Client: How does a binder grip a helical surface where greasy leucines and isoleucines lie among tyrosines and glutamines that can also hydrogen-bond?

The target is an LXG domain-containing protein from Eubacteriales: MAESSLKIDDDYCKEVAEYFSKQGGYLDEYVKQYITILQGIKKDAIKGGDVAKALDAYIQYAKKLENQIGNISANAQQQAKNFIKAVDDADQYLF

The starting minibinder is: MSSIFDILKIFQLLPQALPIVIEKLERLKKKAIESGDDEEIGKIILKIPKKLFDLLDWVIKNWDKITVEDMEKKVDELLKDIQ

Predicted structure:
């Protein structure tokens, strides 16, 4: 009887996955905007010296980090799914 | 159970903080253009990329150990540093 109140179904897993996918998309979009602003600063404001060299390095690093956004989102989704499965498995053992 | 809520909350904090960081960076860009090659503004601008990427790297490396409190502290530090 109480089993169904503790059970996690496919729809809940889909909602969690969609949430993390959506949040990962926002993060990627914001990192892209951030890179564009840095490129604009380099182009229009700070063109030389040690600051400009550092901006170049950070733009390249930001592009590499943007490639990691999918990994962050996927890791979060997988850990949420693992937690859900661990709760379900433990509940099954106790009953 | 608090673990799944913590995961959801932790991951939500980054997309919520980034618009604030972006807005500040845009204002600093405007000030830098108006002031010309202002080295002091440039140093402040450089802190933002470093702090943001250090935070993201920390999240990747420590994902299984992060608490909501840890994440909130890190986000607050980032926002405080950009003034």
């Amino acid at each position: 009887m109480a089993e169904s109140s503790l059970k996690i179904d496919d729809d809940y897993c889909k909602e969690v996955a969609e949430y993390f996918s959506k949040q990962g998309g926002y993060l990627d979009e914001y990192v892209k905007q951030y890179i564009t602003i840095l490129q604009g600063i380099k182009k229009d404001a700070i063109k030389g010296g040690d600051v400009a060299k550092a901006l170049d390095a950070y733009i390249q690093y930001a592009k590499k980090l943007e490639n990691q956004i999918g990994n962050i989102s996927a890791n979060a989704q997988q850990q949420a799914k693992n937690f859900i499965k661990a709760v379900d498995d433990a509940d099954q053992y106790l009953f | 159970m608090s673990s799944i809520f913590d995961i959801l909350k932790i991951f939500q904090l980054l997309p919520q903080a980034l618009p604030i960081v972006i807005e500040k960076l845009e204002r600093l860009k405007k000030k830098a253009i108006e002031s010309g090659d202002d080295e002091e503004i440039g140093k402040i601008i450089l802190k933002i990329p470093k702090k943001l990427f250090d935070l993201l790297d920390w999240v990747i490396k420590n994902w299984d150990k992060i608490t909501v409190e840890d994440m909130e502290k890190k986000v607050d530090e980032l926002l405080k540093d950009i003034q």

Consultant: It has to match both shape and polarity, here using two helices. All structures and binding effects we discuss are computed, not measured.

Client: Take the first trial, A32W. The binder's Ala32 only grazes the target's Ala45.

Consultant: The predicted ranking holds level, so the start remains our working design. Tryptophan reaches the target's Ile41, Ala45 and Val51, but the binder's Ile45 loses Ile41, perhaps offsetting the gain.

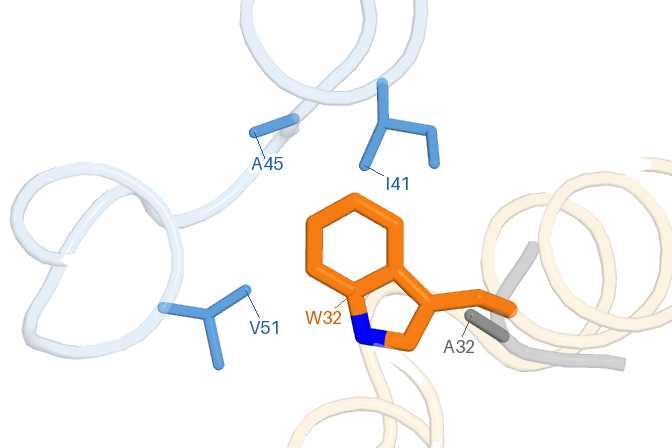
A32W beside target Ile41, Ala45 and Val51, with the old side chain gray, the new one orange and target residues blue. Dashes in these pictures mark polar contacts in a single prediction; only those that persist from model to model count as bonds in the text.

Client: What about L56M, where the second helix meets target Leu65?

Consultant: It is predicted to be tolerated, but is not kept. Methionine retains Leu65 and adds target Leu27 while other contacts slip, suggesting either hydrophobic chain serves.

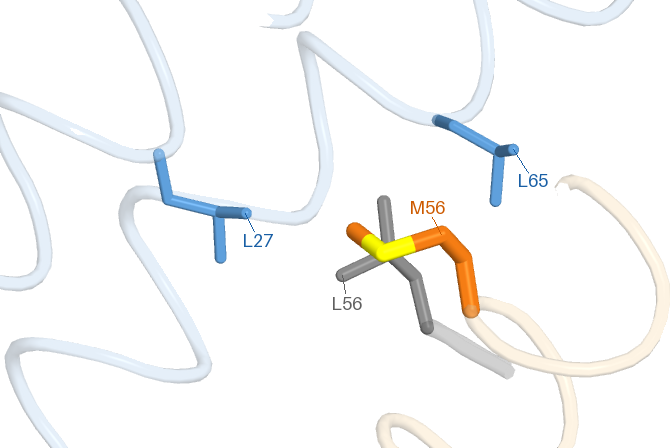
L56M with target Leu27 and Leu65.

Client: And I4V with I7V? The first isoleucine touches target Ala80 and Phe83, the second Phe20 and Gln79.

Consultant: The prediction hardly moves, and the isoleucines stay. On the target, Val4 adds Val16 and Val7 trades Gln79 for Ala76, so smaller chains seem adequate.

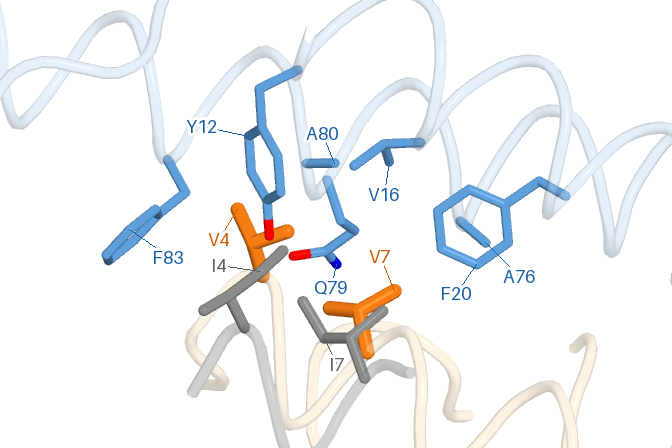
I4V and I7V amid target residues including Val16, Phe20, Ala76 and Phe83.

Client: Next are L25W and I33H. The leucine nestles among target Tyr34, Ile37, Leu38 and Ile41; the isoleucine touches Asp44.

Consultant: The pair ranks worse and is dropped. No reliable bound arrangement emerges. Tryptophan may overfill the leucine's niche, though histidine could also be responsible.

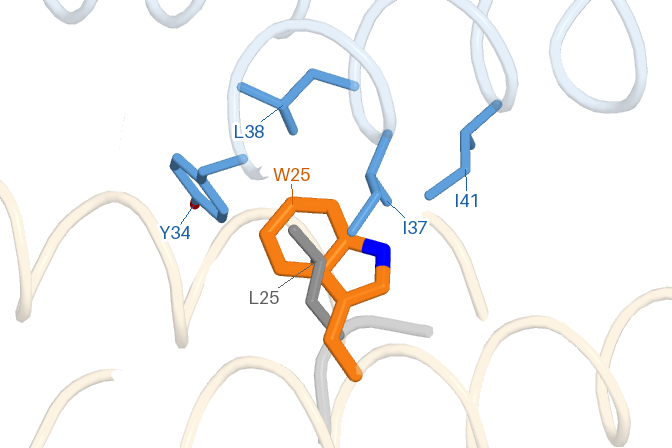
L25W with target Tyr34, Ile37, Leu38 and Ile41.

Client: How does I4Y fare, back against target Ala80 and Phe83?

Consultant: It ranks about the same and is set aside. Tyrosine adds target Val16 and a hydrogen bond to Tyr12. This position near the binder's end appears indifferent to size.

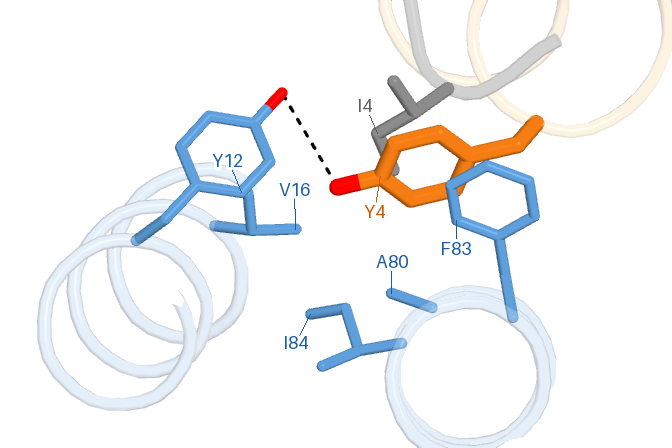
I4Y with target Tyr12, Val16, Ala80, Phe83 and Ile84.

Client: What of P15N? That first-helix proline rests on target Gln23.

Consultant: This is a better predicted binder and becomes the working design. Asparagine hydrogen-bonds to the target's Gln23 side chain and the backbone of Gln23 and Leu27, and lies against Tyr26, Leu27 and Tyr30. Its amide probably satisfies polar groups that proline cannot, and removing proline may also steady the helix.

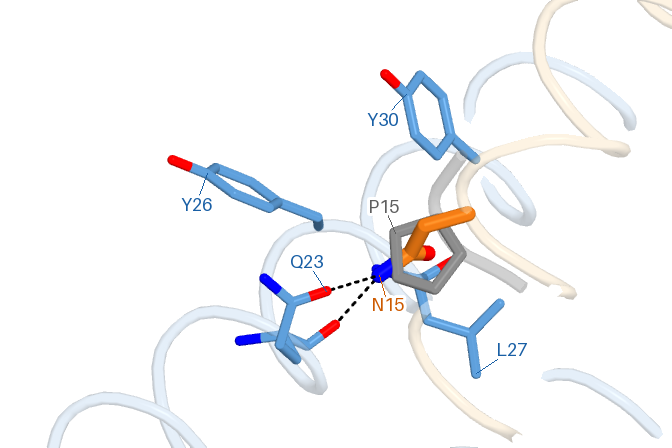
P15N with target Gln23, Tyr26, Leu27 and Tyr30.

Client: Now L8F and E26Y. The leucine contacts target Tyr19, Phe20 and Gln23, and the glutamate lies on Ile37.

Consultant: They come out behind in the prediction and are discarded. Phenylalanine loses Gln23, tyrosine keeps Ile37, and the binder's Gln12 loses its hydrogen bond to Tyr19. Either ring might disturb the fit.

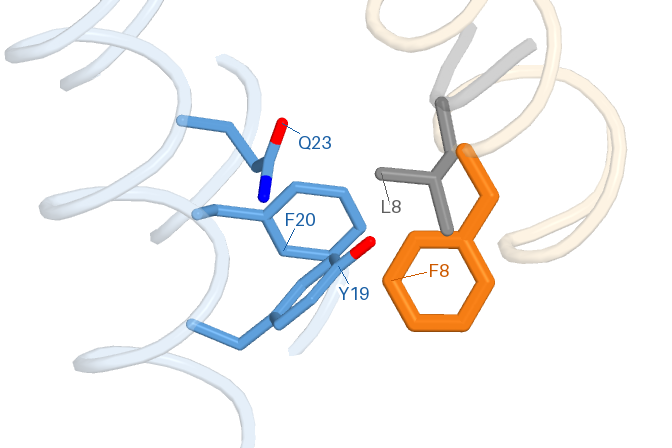
L8F with target Tyr19, Phe20 and Gln23.

Client: Then K29L with L52F? The lysine runs past target Gly40 and Ile41 to a salt bridge with Asp44; the leucine touches Tyr34.

Consultant: The variant ranks far worse, with no trustworthy placement, and is rejected. Leucine cannot form that salt bridge, a plausible cost, but phenylalanine could also crowd Tyr34.

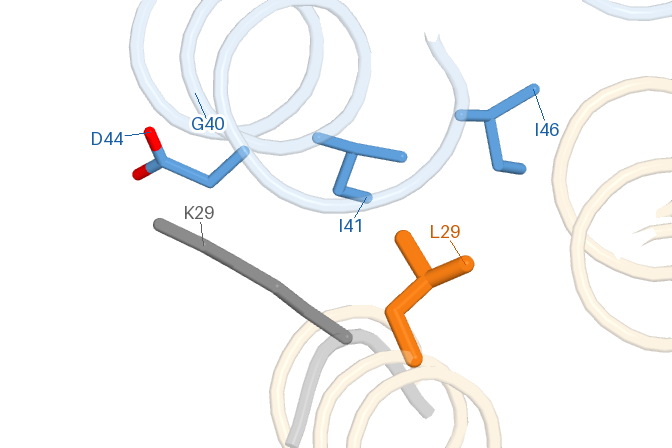
K29L laid onto the earlier design's pose, with target Gly40, Ile41, Asp44 and Ile46.

Client: Consider L14R and E26P, replacing contacts with target Leu27 and Ile37, respectively.

Consultant: Together they are predicted to be severely damaging, so neither stays. The binding geometry is uncertain. Arginine brings charge to a greasy patch and proline can break a helix; either might explain it.

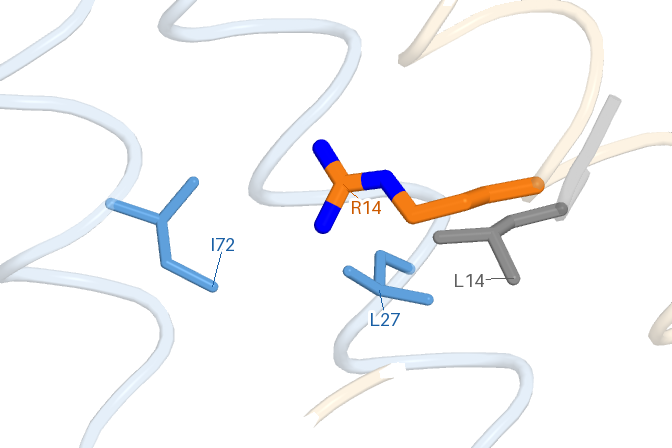
L14R with target Leu27 and Ile72.

Client: And L8I with K50N? The leucine sits by target Tyr19, Phe20 and Gln23, the lysine against Tyr58.

Consultant: Predicted binding is essentially unchanged, as is the working design. Isoleucine exchanges Gln23 for target Val16, and asparagine hydrogen-bonds to Tyr58. An added hydrogen bond apparently guarantees nothing.

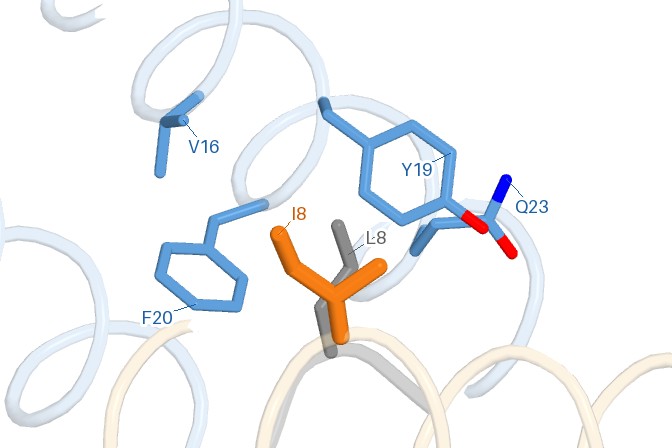
L8I with target Val16, Tyr19, Phe20 and Gln23.

Client: What happens with L46V, where leucine meets target Ala54, Leu55 and Tyr58?

Consultant: It gives a poorer predicted binder, so leucine stays. Valine touches the same residues, leaving the contacts uninformative. Shorter reach or valine's weaker preference for helices may matter.

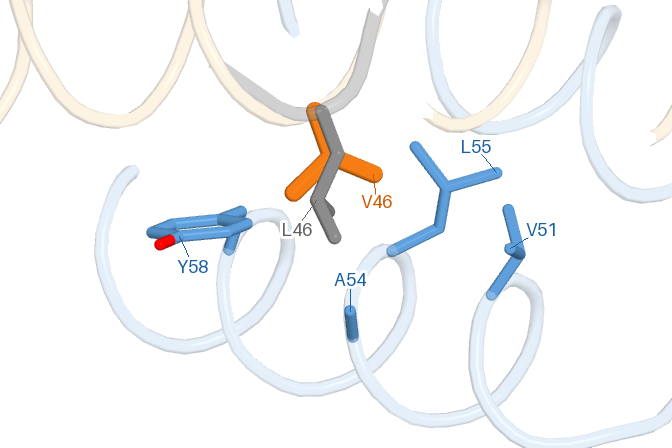
L46V with target Val51, Ala54, Leu55 and Tyr58.

Client: Now G42W and P49A, both in the second helix. The glycine scarcely reaches target Ile46 and Val51; the proline touches Leu38 and Tyr58.

Consultant: The pair is predicted to be advantageous, and both carry forward. Tryptophan spreads over target Ile41, Ala45, Ile46 and Val51. Alanine gives up proline's packing, but its backbone hydrogen-bonds to target Tyr34. Filling a gap and regularizing the helix could each contribute.

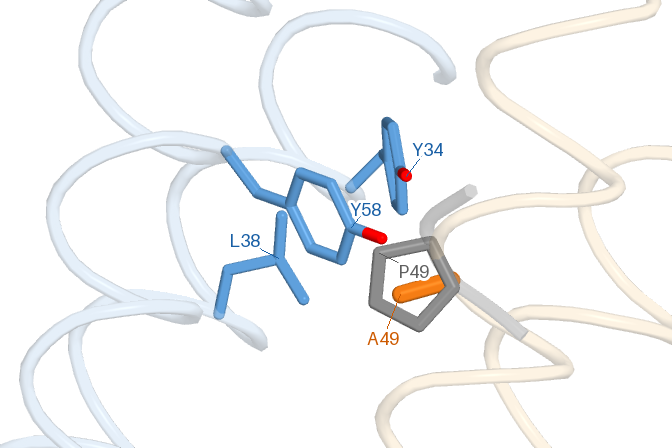
P49A with target Tyr34, Leu38 and Tyr58.

Client: How about F11I? That ring spans target Phe20, Gln23, Gly24, Leu27, Ser73 and Ala76.

Consultant: The ranking barely shifts, and phenylalanine remains. Isoleucine retains only Gln23 and Leu27; the contacts do not explain why that costs so little.

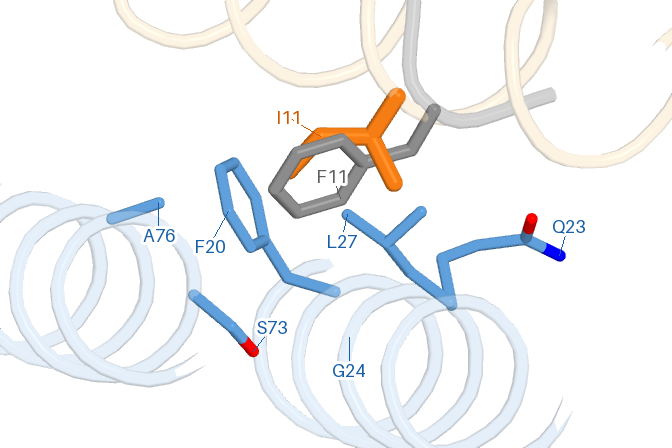
F11I with target Phe20, Gln23, Gly24, Leu27, Ser73 and Ala76.

Client: Next, Q12E and W42Y. The glutamine hydrogen-bonds to target Tyr19, and the tryptophan covers Ile41, Ala45, Ile46 and Val51.

Consultant: This variant ranks better and takes over as the working design. Glutamate keeps the Tyr19 bond and adds contact with target Gln23. Tyrosine loses Ile41 but hydrogen-bonds to the Ala45 backbone. Either a charged acceptor or a ring bearing a hydroxyl could be helping.

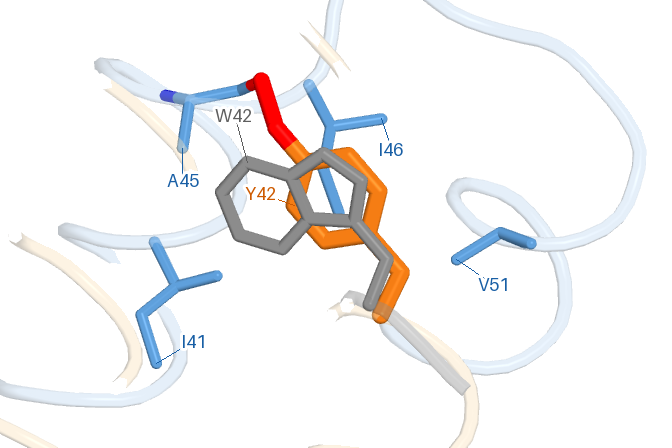
W42Y with target Ile41, Ala45, Ile46 and Val51.

Client: And L14V with K29W? The leucine rests on target Leu27, while the lysine pairs with Asp44.

Consultant: They fall far behind in the prediction and are abandoned. Valine hardly reaches Leu27. Tryptophan adds target Ile37 and hydrogen-bonds to Asp44, but the salt bridge is gone. Both losses are plausible causes.

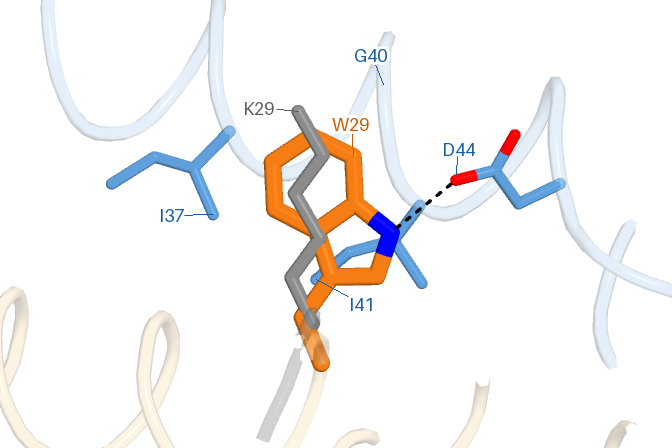
K29W with target Ile37, Gly40, Ile41 and Asp44.

Client: What about E12Q and E26L? The first glutamate bonds to target Tyr19 and touches Gln23; the second lies on Ile37.

Consultant: The result is a poorer predicted binder, so both glutamates stay. Glutamine keeps the hydrogen bond but loses the packing, and leucine still meets Ile37. Either lost charge might matter, though neither swap is isolated.

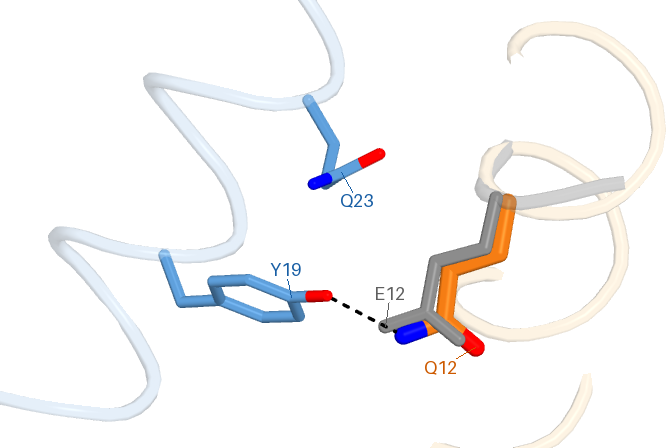
E12Q with target Tyr19 and Gln23.

Client: And F53N, where phenylalanine leans on target Tyr61 and Leu65?

Consultant: It comes out ahead in the prediction and is adopted. Asparagine keeps those neighbors, adds target Ala62, and hydrogen-bonds to Tyr34 and the Tyr58 backbone. A compact amide probably suits the polar groups within this hydrophobic patch.

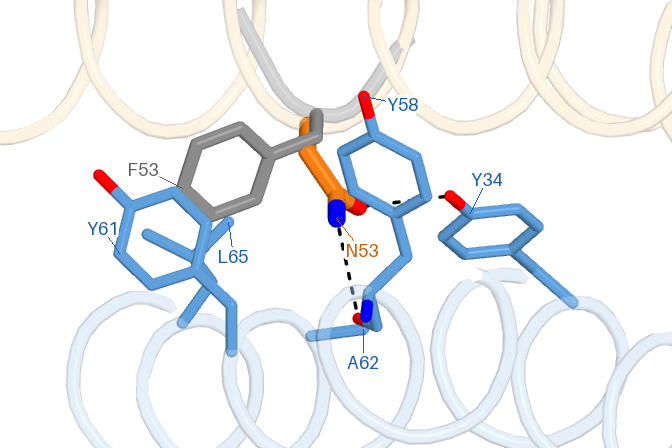
F53N with target Tyr34, Tyr58, Tyr61, Ala62 and Leu65.

Client: Which design is best overall?

Consultant: That last one, carrying Q12E, P15N, G42Y, P49A and F53N. It ranks far better than the start, with a confidently predicted interface.

Its sequence is: MSSIFDILKIFELLNQALPIVIEKLERLKKKAIESGDDEEIYKIILKIAKKLNDLLDWVIKNWDKITVEDMEKKVDELLKDIQ

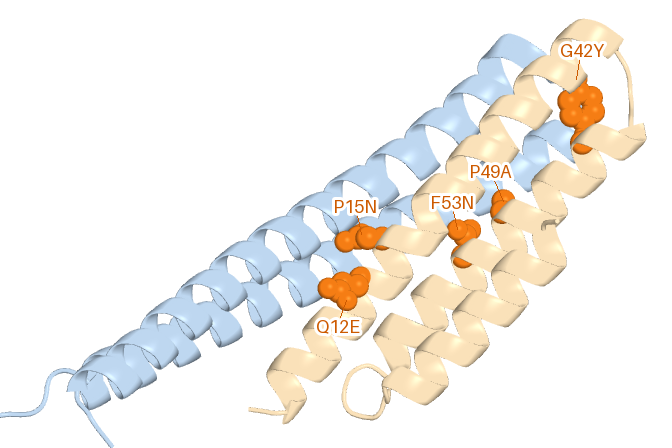
The whole final complex, with the target pale blue, the binder pale orange and side chains differing from the start as orange spheres.

Client: So what does this target want?

Consultant: The predictions favor hydrophobic packing punctuated by well-placed polar groups. The clearest evidence supports asparagine at binder positions 15 and 53, bonding around target Gln23 and Tyr34, and leucine over valine at 46.

Paired swaps suggest, less firmly, that the binder should have Tyr42 by target Ala45, Ala49 by Tyr34, Glu12 by Tyr19 and Lys29 opposite Asp44. They also favor keeping the binder's Leu14, Leu25 and Glu26. Binder positions 4, 7, 11 and 56 accept the other hydrophobic side chains tried.

The predictions argue against proline at binder position 15, and possibly 26 and 49, and tentatively against bulky rings at 8, 25 and 52 or giving up the salt bridge to target Asp44.